# Redesigning a nanobody against an archaeal DUF86 protein

The starting design was a 113-residue nanobody (VHH) with no reliably predicted position on its target, a DUF86 domain-containing protein from Archaea. All structures and changes in binding described here came from a computer model's assessment of predicted interfaces, and none was measured.

Target sequence, possibly one domain of the protein: MAKGEKDKMIDADYLKGRIKEVRESIKELNKFVSKPFDMLTPYEKYAIRYQIIILAEALGSLCLHVAIEEFGYEANSYAECFKYMEEKGLLNTKELIKIVRLRNLLVHRYWIIDDLKIYEAIKEDFESVEELLKNIEERYGIR

Starting nanobody: DVQLQASGGGSVQAGGSLRLSCVASQNVDSFIAAGWYRQVPGSQRERVALIRRRNTTYAGSVEGRFTISRDNAKNSIYLQMNNLKPEDSAVYYCRALKSPTYWGQGTQVTVSS

Backbone model:
Amino acid sequence: MAKGEKDKMIDADYLKGRIKEVRESIKELNKFVSKPFDMLTPYEKYAIRYQIIILAEALGSLCLHVAIEEFGYEANSYAECFKYMEEKGLLNTKELIKIVRLRNLLVHRYWIIDDLKIYEAIKEDFESVEELLKNIEERYGIR
Amino acid sequence: DVQLQASGGGSVQAGGSLRLSCVASQNVDSFIAAGWYRQVPGSQRERVALIRRRNTTYAGSVEGRFTISRDNAKNSIYLQMNNLKPEDSAVYYCRALKSPTYWGQGTQVTVSS
Repeated sequence: MAKGEKDKMIDADYLKGRIKEVRESIKELNKFVSKPFDMLTPYEKYAIRYQIIILAEALGSLCLHVAIEEFGYEANSYAECFKYMEEKGLLNTKELIKIVRLRNLLVHRYWIIDDLKIYEAIKEDFESVEELLKNIEERYGIR
Repeated sequence: DVQLQASGGGSVQAGGSLRLSCVASQNVDSFIAAGWYRQVPGSQRERVALIRRRNTTYAGSVEGRFTISRDNAKNSIYLQMNNLKPEDSAVYYCRALKSPTYWGQGTQVTVSS
């Protein structure tokens, strides 16, 4: 592969920043769900909501950048972009779509938020997200 | 949400110049891409110019005559249009690709022969 021409399109510093944001958000979420739900303060529940939004935004932005710069694909939503990247063999979308769904609930439907259901949804591990980050780091030589 | 305000359209004789401006409600350096599109009645909207983080792309019909640029300090994306032709007459729209995609309202460009 001709490295120089592809390197001109991909912004590795931009990707680094998004990857850092994803990992930091996952770290905070894992910290909060390490406590039983009934021991979470109202502030911790708000922090969970915030971190889910940050996580989804960082993942979405990372995938949008790769899609347009690598493949010329102008996705119209995070979900559309994730599905495109899965077709390209770069990720498994199941957990990523769940994260985007939670973000959309938090942004658009705040009056029906059930913090217990959110807690239960994010108590699962984030292995598919970490796999995506590793694939991106390997693909573009990011450390 | 990102709000985009497009301006700078108007009437000009062939061979003239116009500069379109698109002011964003957020820092334009956070956009994955931004662009200018144009539409004549009865046709689909076509991409005129796209500015990405490291590169620009132009429609073949405007290459060498139009220049897209951004000014992060003013949160603005510009389209400098030189040597205008009657075929450039259209409503011009700016677009920001961030998430989701955002469009500005159009600004009319009319080039008389």

Residues are numbered sequentially along each chain, without an antibody numbering scheme. Every change was made in the nanobody, and each design was compared with the incumbent, the best design up to that point.

## T57Y

T57Y, in CDR2, was predicted to be harmful. It replaced a small polar side chain with a large aromatic one, but neither version settled into a dependable pose, so no contact explained the decline. The starting design remained the incumbent.

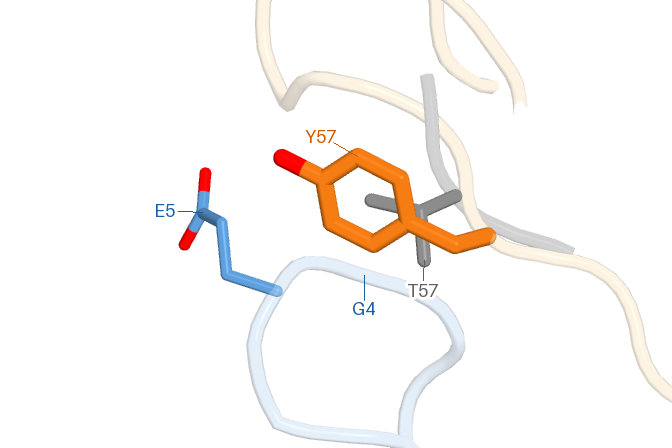
Close-up of T57Y with target Gly4 and Glu5, showing the old side chain in gray, the new one in orange and the target's residues in blue. Each close-up shows one of several predicted models, with close polar atoms joined by dashes; a bond that most other predictions lack is treated as absent in the text.

## I32V + R52Y

Together, I32V in CDR1 and R52Y in CDR2 were predicted to be harmful, and both were dropped. One shortened a hydrophobic side chain and the other removed a positive charge. With the pose still uncertain, neither could be singled out.

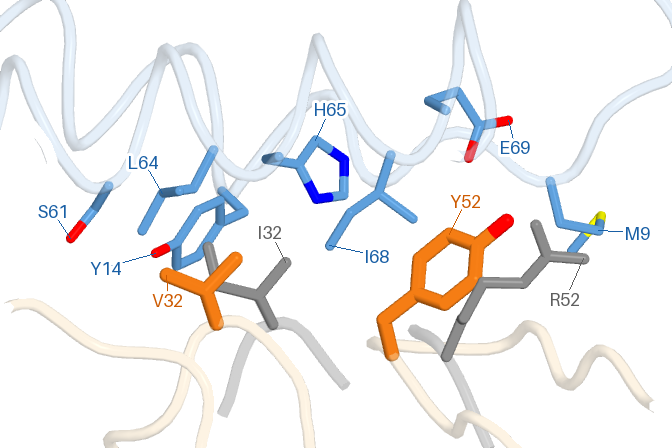
Close-up of I32V + R52Y with target Met9, Tyr14, Ser61, Leu64, His65, Ile68 and Glu69.

## R54H

The CDR2 change R54H was predicted to be harmless, ranking about level with the incumbent. Histidine is shorter than arginine and mostly uncharged, but the swap left the nanobody's placement unresolved and was not kept.

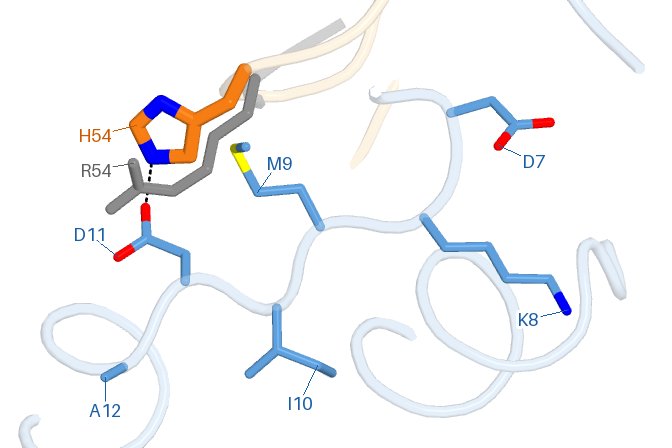
Close-up of R54H with the target stretch from Asp7 to Ala12.

## A33N

A33N was predicted to be harmful. It put a larger, polar amide in place of a methyl group in CDR1. There were no trustworthy contacts to show why this mattered, and Ala33 stayed.

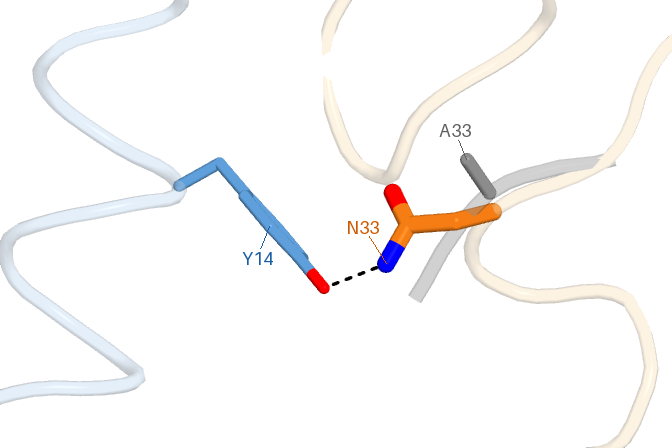
Close-up of A33N with target Tyr14, the old binder laid onto the new pose.

## R53F + R54Y

The prediction for R53F + R54Y was that the pair would be harmful. Neighboring CDR2 arginines became aromatic residues, making the loop less positive and more hydrophobic. No firm pose emerged to separate their effects, and the incumbent stood.

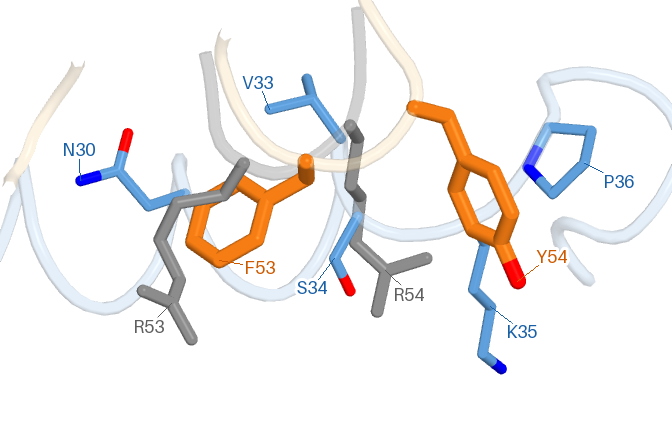
Close-up of R53F + R54Y with target Asn30, Val33, Ser34, Lys35 and Pro36, the old binder laid onto the new pose.

## R53Q

R53Q was predicted to be harmful and was set aside. Glutamine kept this CDR2 position polar while removing its charge, but the modelled complex was too uncertain to tie the result to a lost interaction.

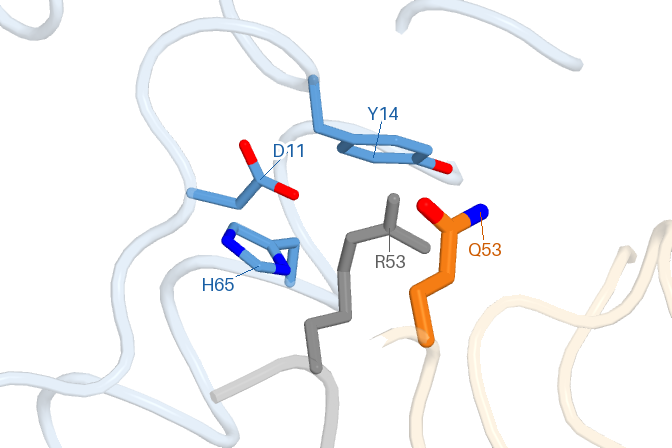
Close-up of R53Q with target Asp11, Tyr14 and His65.

## R54Y

On its own, R54Y was predicted to be harmful, so it could have accounted for some or all of the decline with R53F + R54Y. Since histidine had been tolerated here, tyrosine's bulk seemed a likelier cause than the lost charge, though no reliable pose supported that inference. Arg54 was retained.

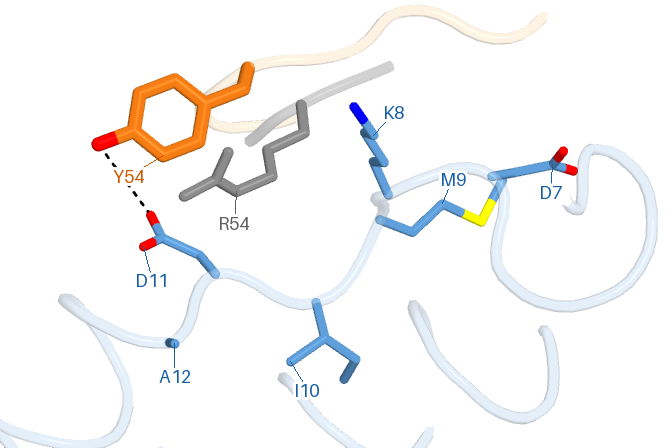
Close-up of R54Y with the target stretch from Asp7 to Ala12.

## R95H

In CDR3, R95H was predicted to be harmful. Histidine lacks arginine's reach and dependable positive charge, but neither design was placed well enough to reveal a partner on the target. The change was discarded.

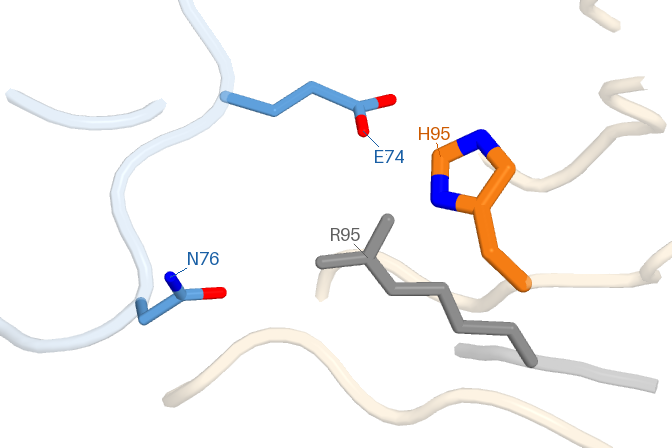
Close-up of R95H with target Glu74 and Asn76.

## I32L

I32L was predicted to be harmful, although it only moved the branch point of a hydrophobic CDR1 side chain. The binding mode stayed undefined and offered no explanation, and the incumbent kept Ile32.

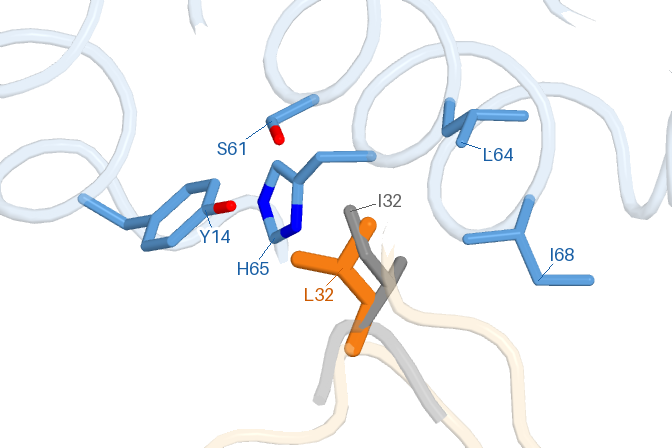
Close-up of I32L with target Tyr14, Ser61, Leu64, His65 and Ile68.

## S30G

Removing a CDR1 side chain with S30G was predicted to be harmless, with little effect either way. Glycine allows more backbone freedom, but the nanobody still found no convincing position, and the starting design was kept.

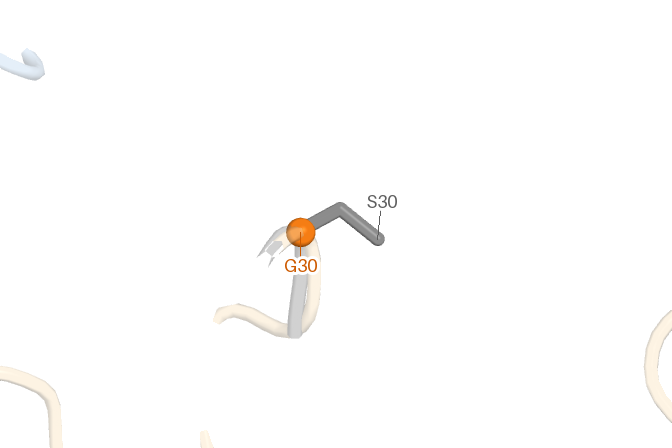
Close-up of S30G, with no target residue close enough to be drawn.

## I32Y + R53F

I32Y + R53F was predicted to be helpful and became the incumbent. Where there had been no dependable contacts, there was now a defined interface. In CDR1, Tyr32 lay against a helical patch of the target made of Tyr14, Leu64, His65 and Ile68, and it formed hydrogen bonds with His65 and Glu69. In CDR2, Phe53 rested against target Asp11.

Tyrosine plausibly suited this patch because its ring could cover the hydrophobic surface while its hydroxyl reached the polar rim, a combination that isoleucine, leucine and valine cannot offer. Neither change was tested alone, however, so the gain belonged to the pair.

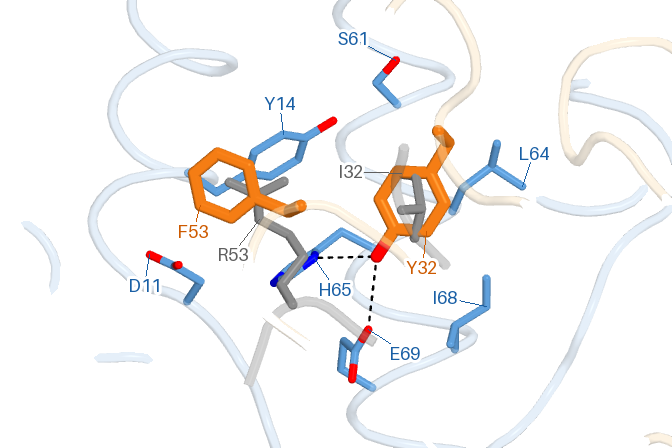
Close-up of I32Y + R53F with target Asp11, Tyr14, Ser61, Leu64, His65, Ile68 and Glu69.

## S99A

S99A was predicted to be very harmful. In the incumbent, Ser99 of CDR3 sat against target Ser77 and Tyr78. Its hydroxyl formed a hydrogen bond with the Tyr78 backbone, and its own backbone formed one with target Arg103. With alanine, the nanobody no longer had a reliable pose. Because alanine differs only in lacking the hydroxyl, the bond to Tyr78 looked like an anchor for the loop. Ser99 stayed.

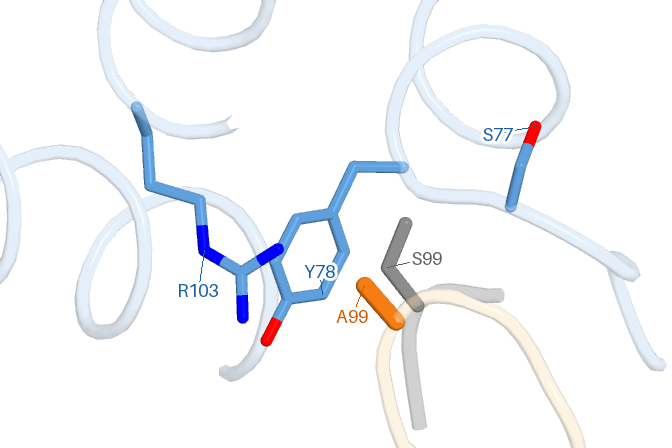
Close-up of S99A with target Ser77, Tyr78 and Arg103.

## S99Y

Enlarging the same residue with S99Y was also predicted to be very harmful, and the change was rejected. Serine's contacts with target Ser77, Tyr78 and Arg103 again gave way to an uncertain placement. Tyrosine has a hydroxyl, but carries it at the far end of a bulky ring. Taken with alanine, this suggested that the site needed a hydrogen-bonding group close to the nanobody's backbone.

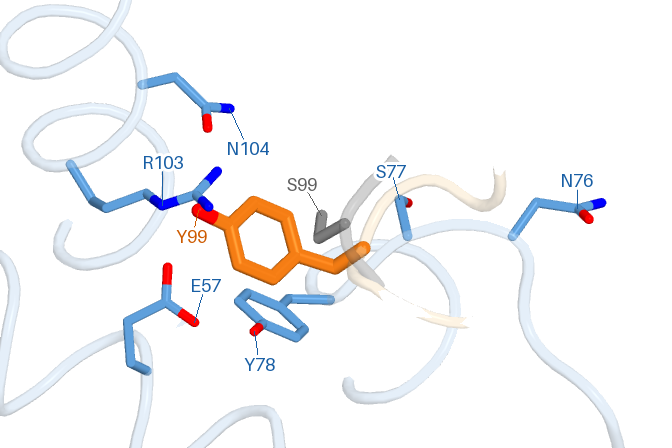
Close-up of S99Y with target Glu57, Asn76, Ser77, Tyr78, Arg103 and Asn104, the variant laid onto the earlier design's pose.

## T57R

T57R was predicted to be helpful and joined I32Y + R53F in the new incumbent. Thr57 of CDR2 had only grazed target Met9, whereas Arg57 lay against it and formed a salt bridge with target Glu69.

The pose shifted as well. The nanobody's Arg52 moved its salt bridge from target Glu69 to Asp11, Tyr32 lost its hydrogen bond to Glu69, and Asn55 stopped leaning on Met9. The benefit probably came from giving each of those acidic target residues its own arginine, with the long stem of Arg57 also covering the methionine. The earlier tyrosine at position 57 could not have supplied that charge, though it had been tested in a different background.

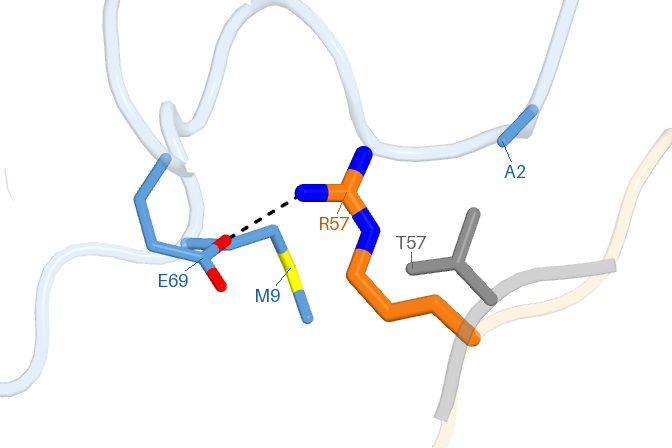
Close-up of T57R with target Ala2, Met9 and Glu69.

## S99A

Repeated on the incumbent that now carried Arg57, S99A was again predicted to be very harmful. Ser99 had kept its fit against target Ser77 and Tyr78 and its hydrogen bonds to Tyr78 and Arg103, and alanine once more left the pose in doubt. The rearranged CDR2 contacts apparently could not make up for the missing hydroxyl, so serine was retained.

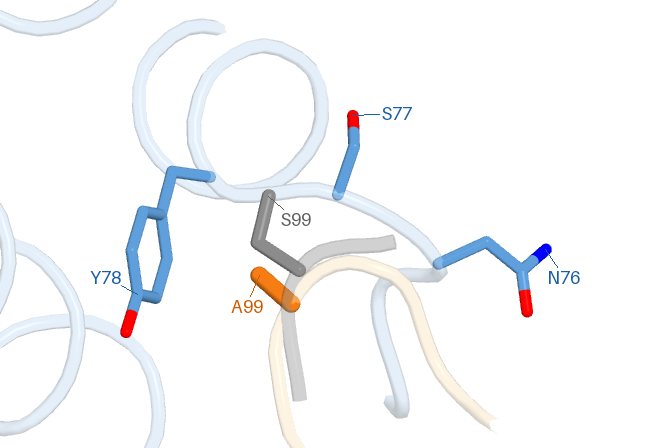
Close-up of S99A with target Asn76, Ser77 and Tyr78.

## K98S

The CDR3 change K98S was predicted to be helpful and was carried forward. Lys98 had only brushed target Asn76, and Ser98 made similarly faint contact with Asn76 and Ser77, so the local contacts did little to explain the gain.

Elsewhere, the nanobody's Tyr32 gained contact with target Ser61 and Arg52 settled against target Tyr14. Framework Arg47 lost its close packing with target Glu74, although a salt bridge still joined them. Removing a long, flexible side chain beside Ser99 may have let the whole nanobody seat itself better.

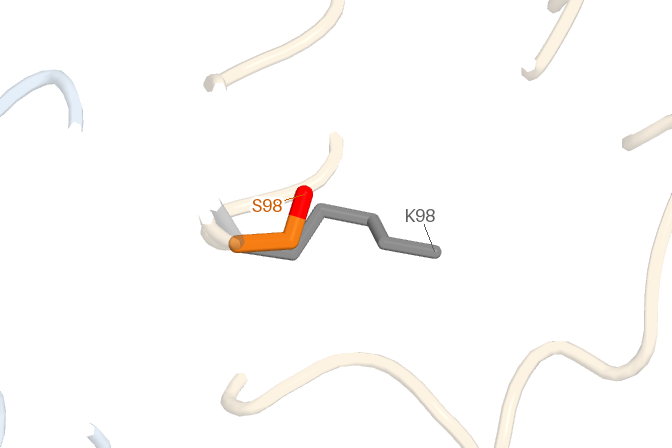
Close-up of K98S, with no target residue close enough to be drawn.

## The resulting design: I32Y + R53F + T57R + K98S

This combination was the best overall and was predicted to be far better than the starting design. Confidence in its modelled interface was moderate.

Final nanobody: DVQLQASGGGSVQAGGSLRLSCVASQNVDSFYAAGWYRQVPGSQRERVALIRFRNTRYAGSVEGRFTISRDNAKNSIYLQMNNLKPEDSAVYYCRALSSPTYWGQGTQVTVSS

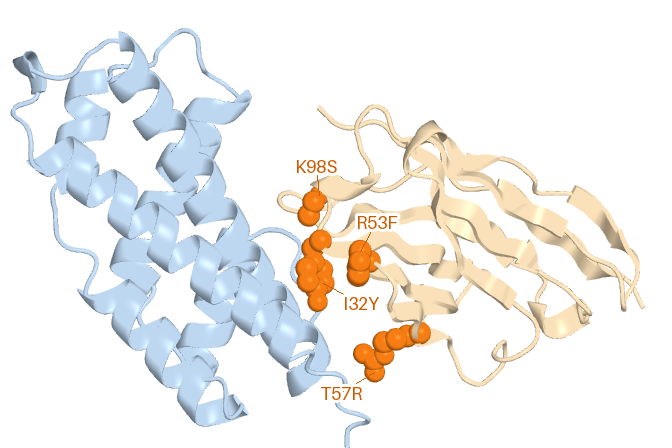
The whole final complex, with the target in pale blue, the nanobody in pale orange and the side chains that differ from the start as orange spheres.

## What this target wants from a binder

The predictions favored a tyrosine at nanobody position 32, covering the target's helical patch of Tyr14, Ser61, Leu64, His65 and Ile68 and forming a hydrogen bond with His65. It arrived together with Phe53, whose own value remained unclear and which was not among the main contacts of the final interface.

They also favored long, positive side chains facing the target's acidic residues. The nanobody's Arg52 paired with Asp11, Arg57 with Glu69, and both Arg47 and Arg95 with Glu74, which also received a hydrogen bond from framework Tyr37. Of these, only Arg57 was supported by a lone change within a defined pose.

In CDR3, small polar residues were preferred at positions 98 and 99. Ser99 was the clearest requirement, bonding to the backbone of target Tyr78 and to Arg103, while the nanobody's Arg95 and the backbone of Thr101 held target Asn76.

The predictions argued most strongly against removing the Ser99 hydroxyl or putting a bulky ring in its place. They also disfavored Leu32, Asn33, Gln53, Tyr54, Tyr57, His95 and the Val32 and Tyr52 pair in the nanobody. Those warnings were less secure, because they came from designs that had no settled position on the target.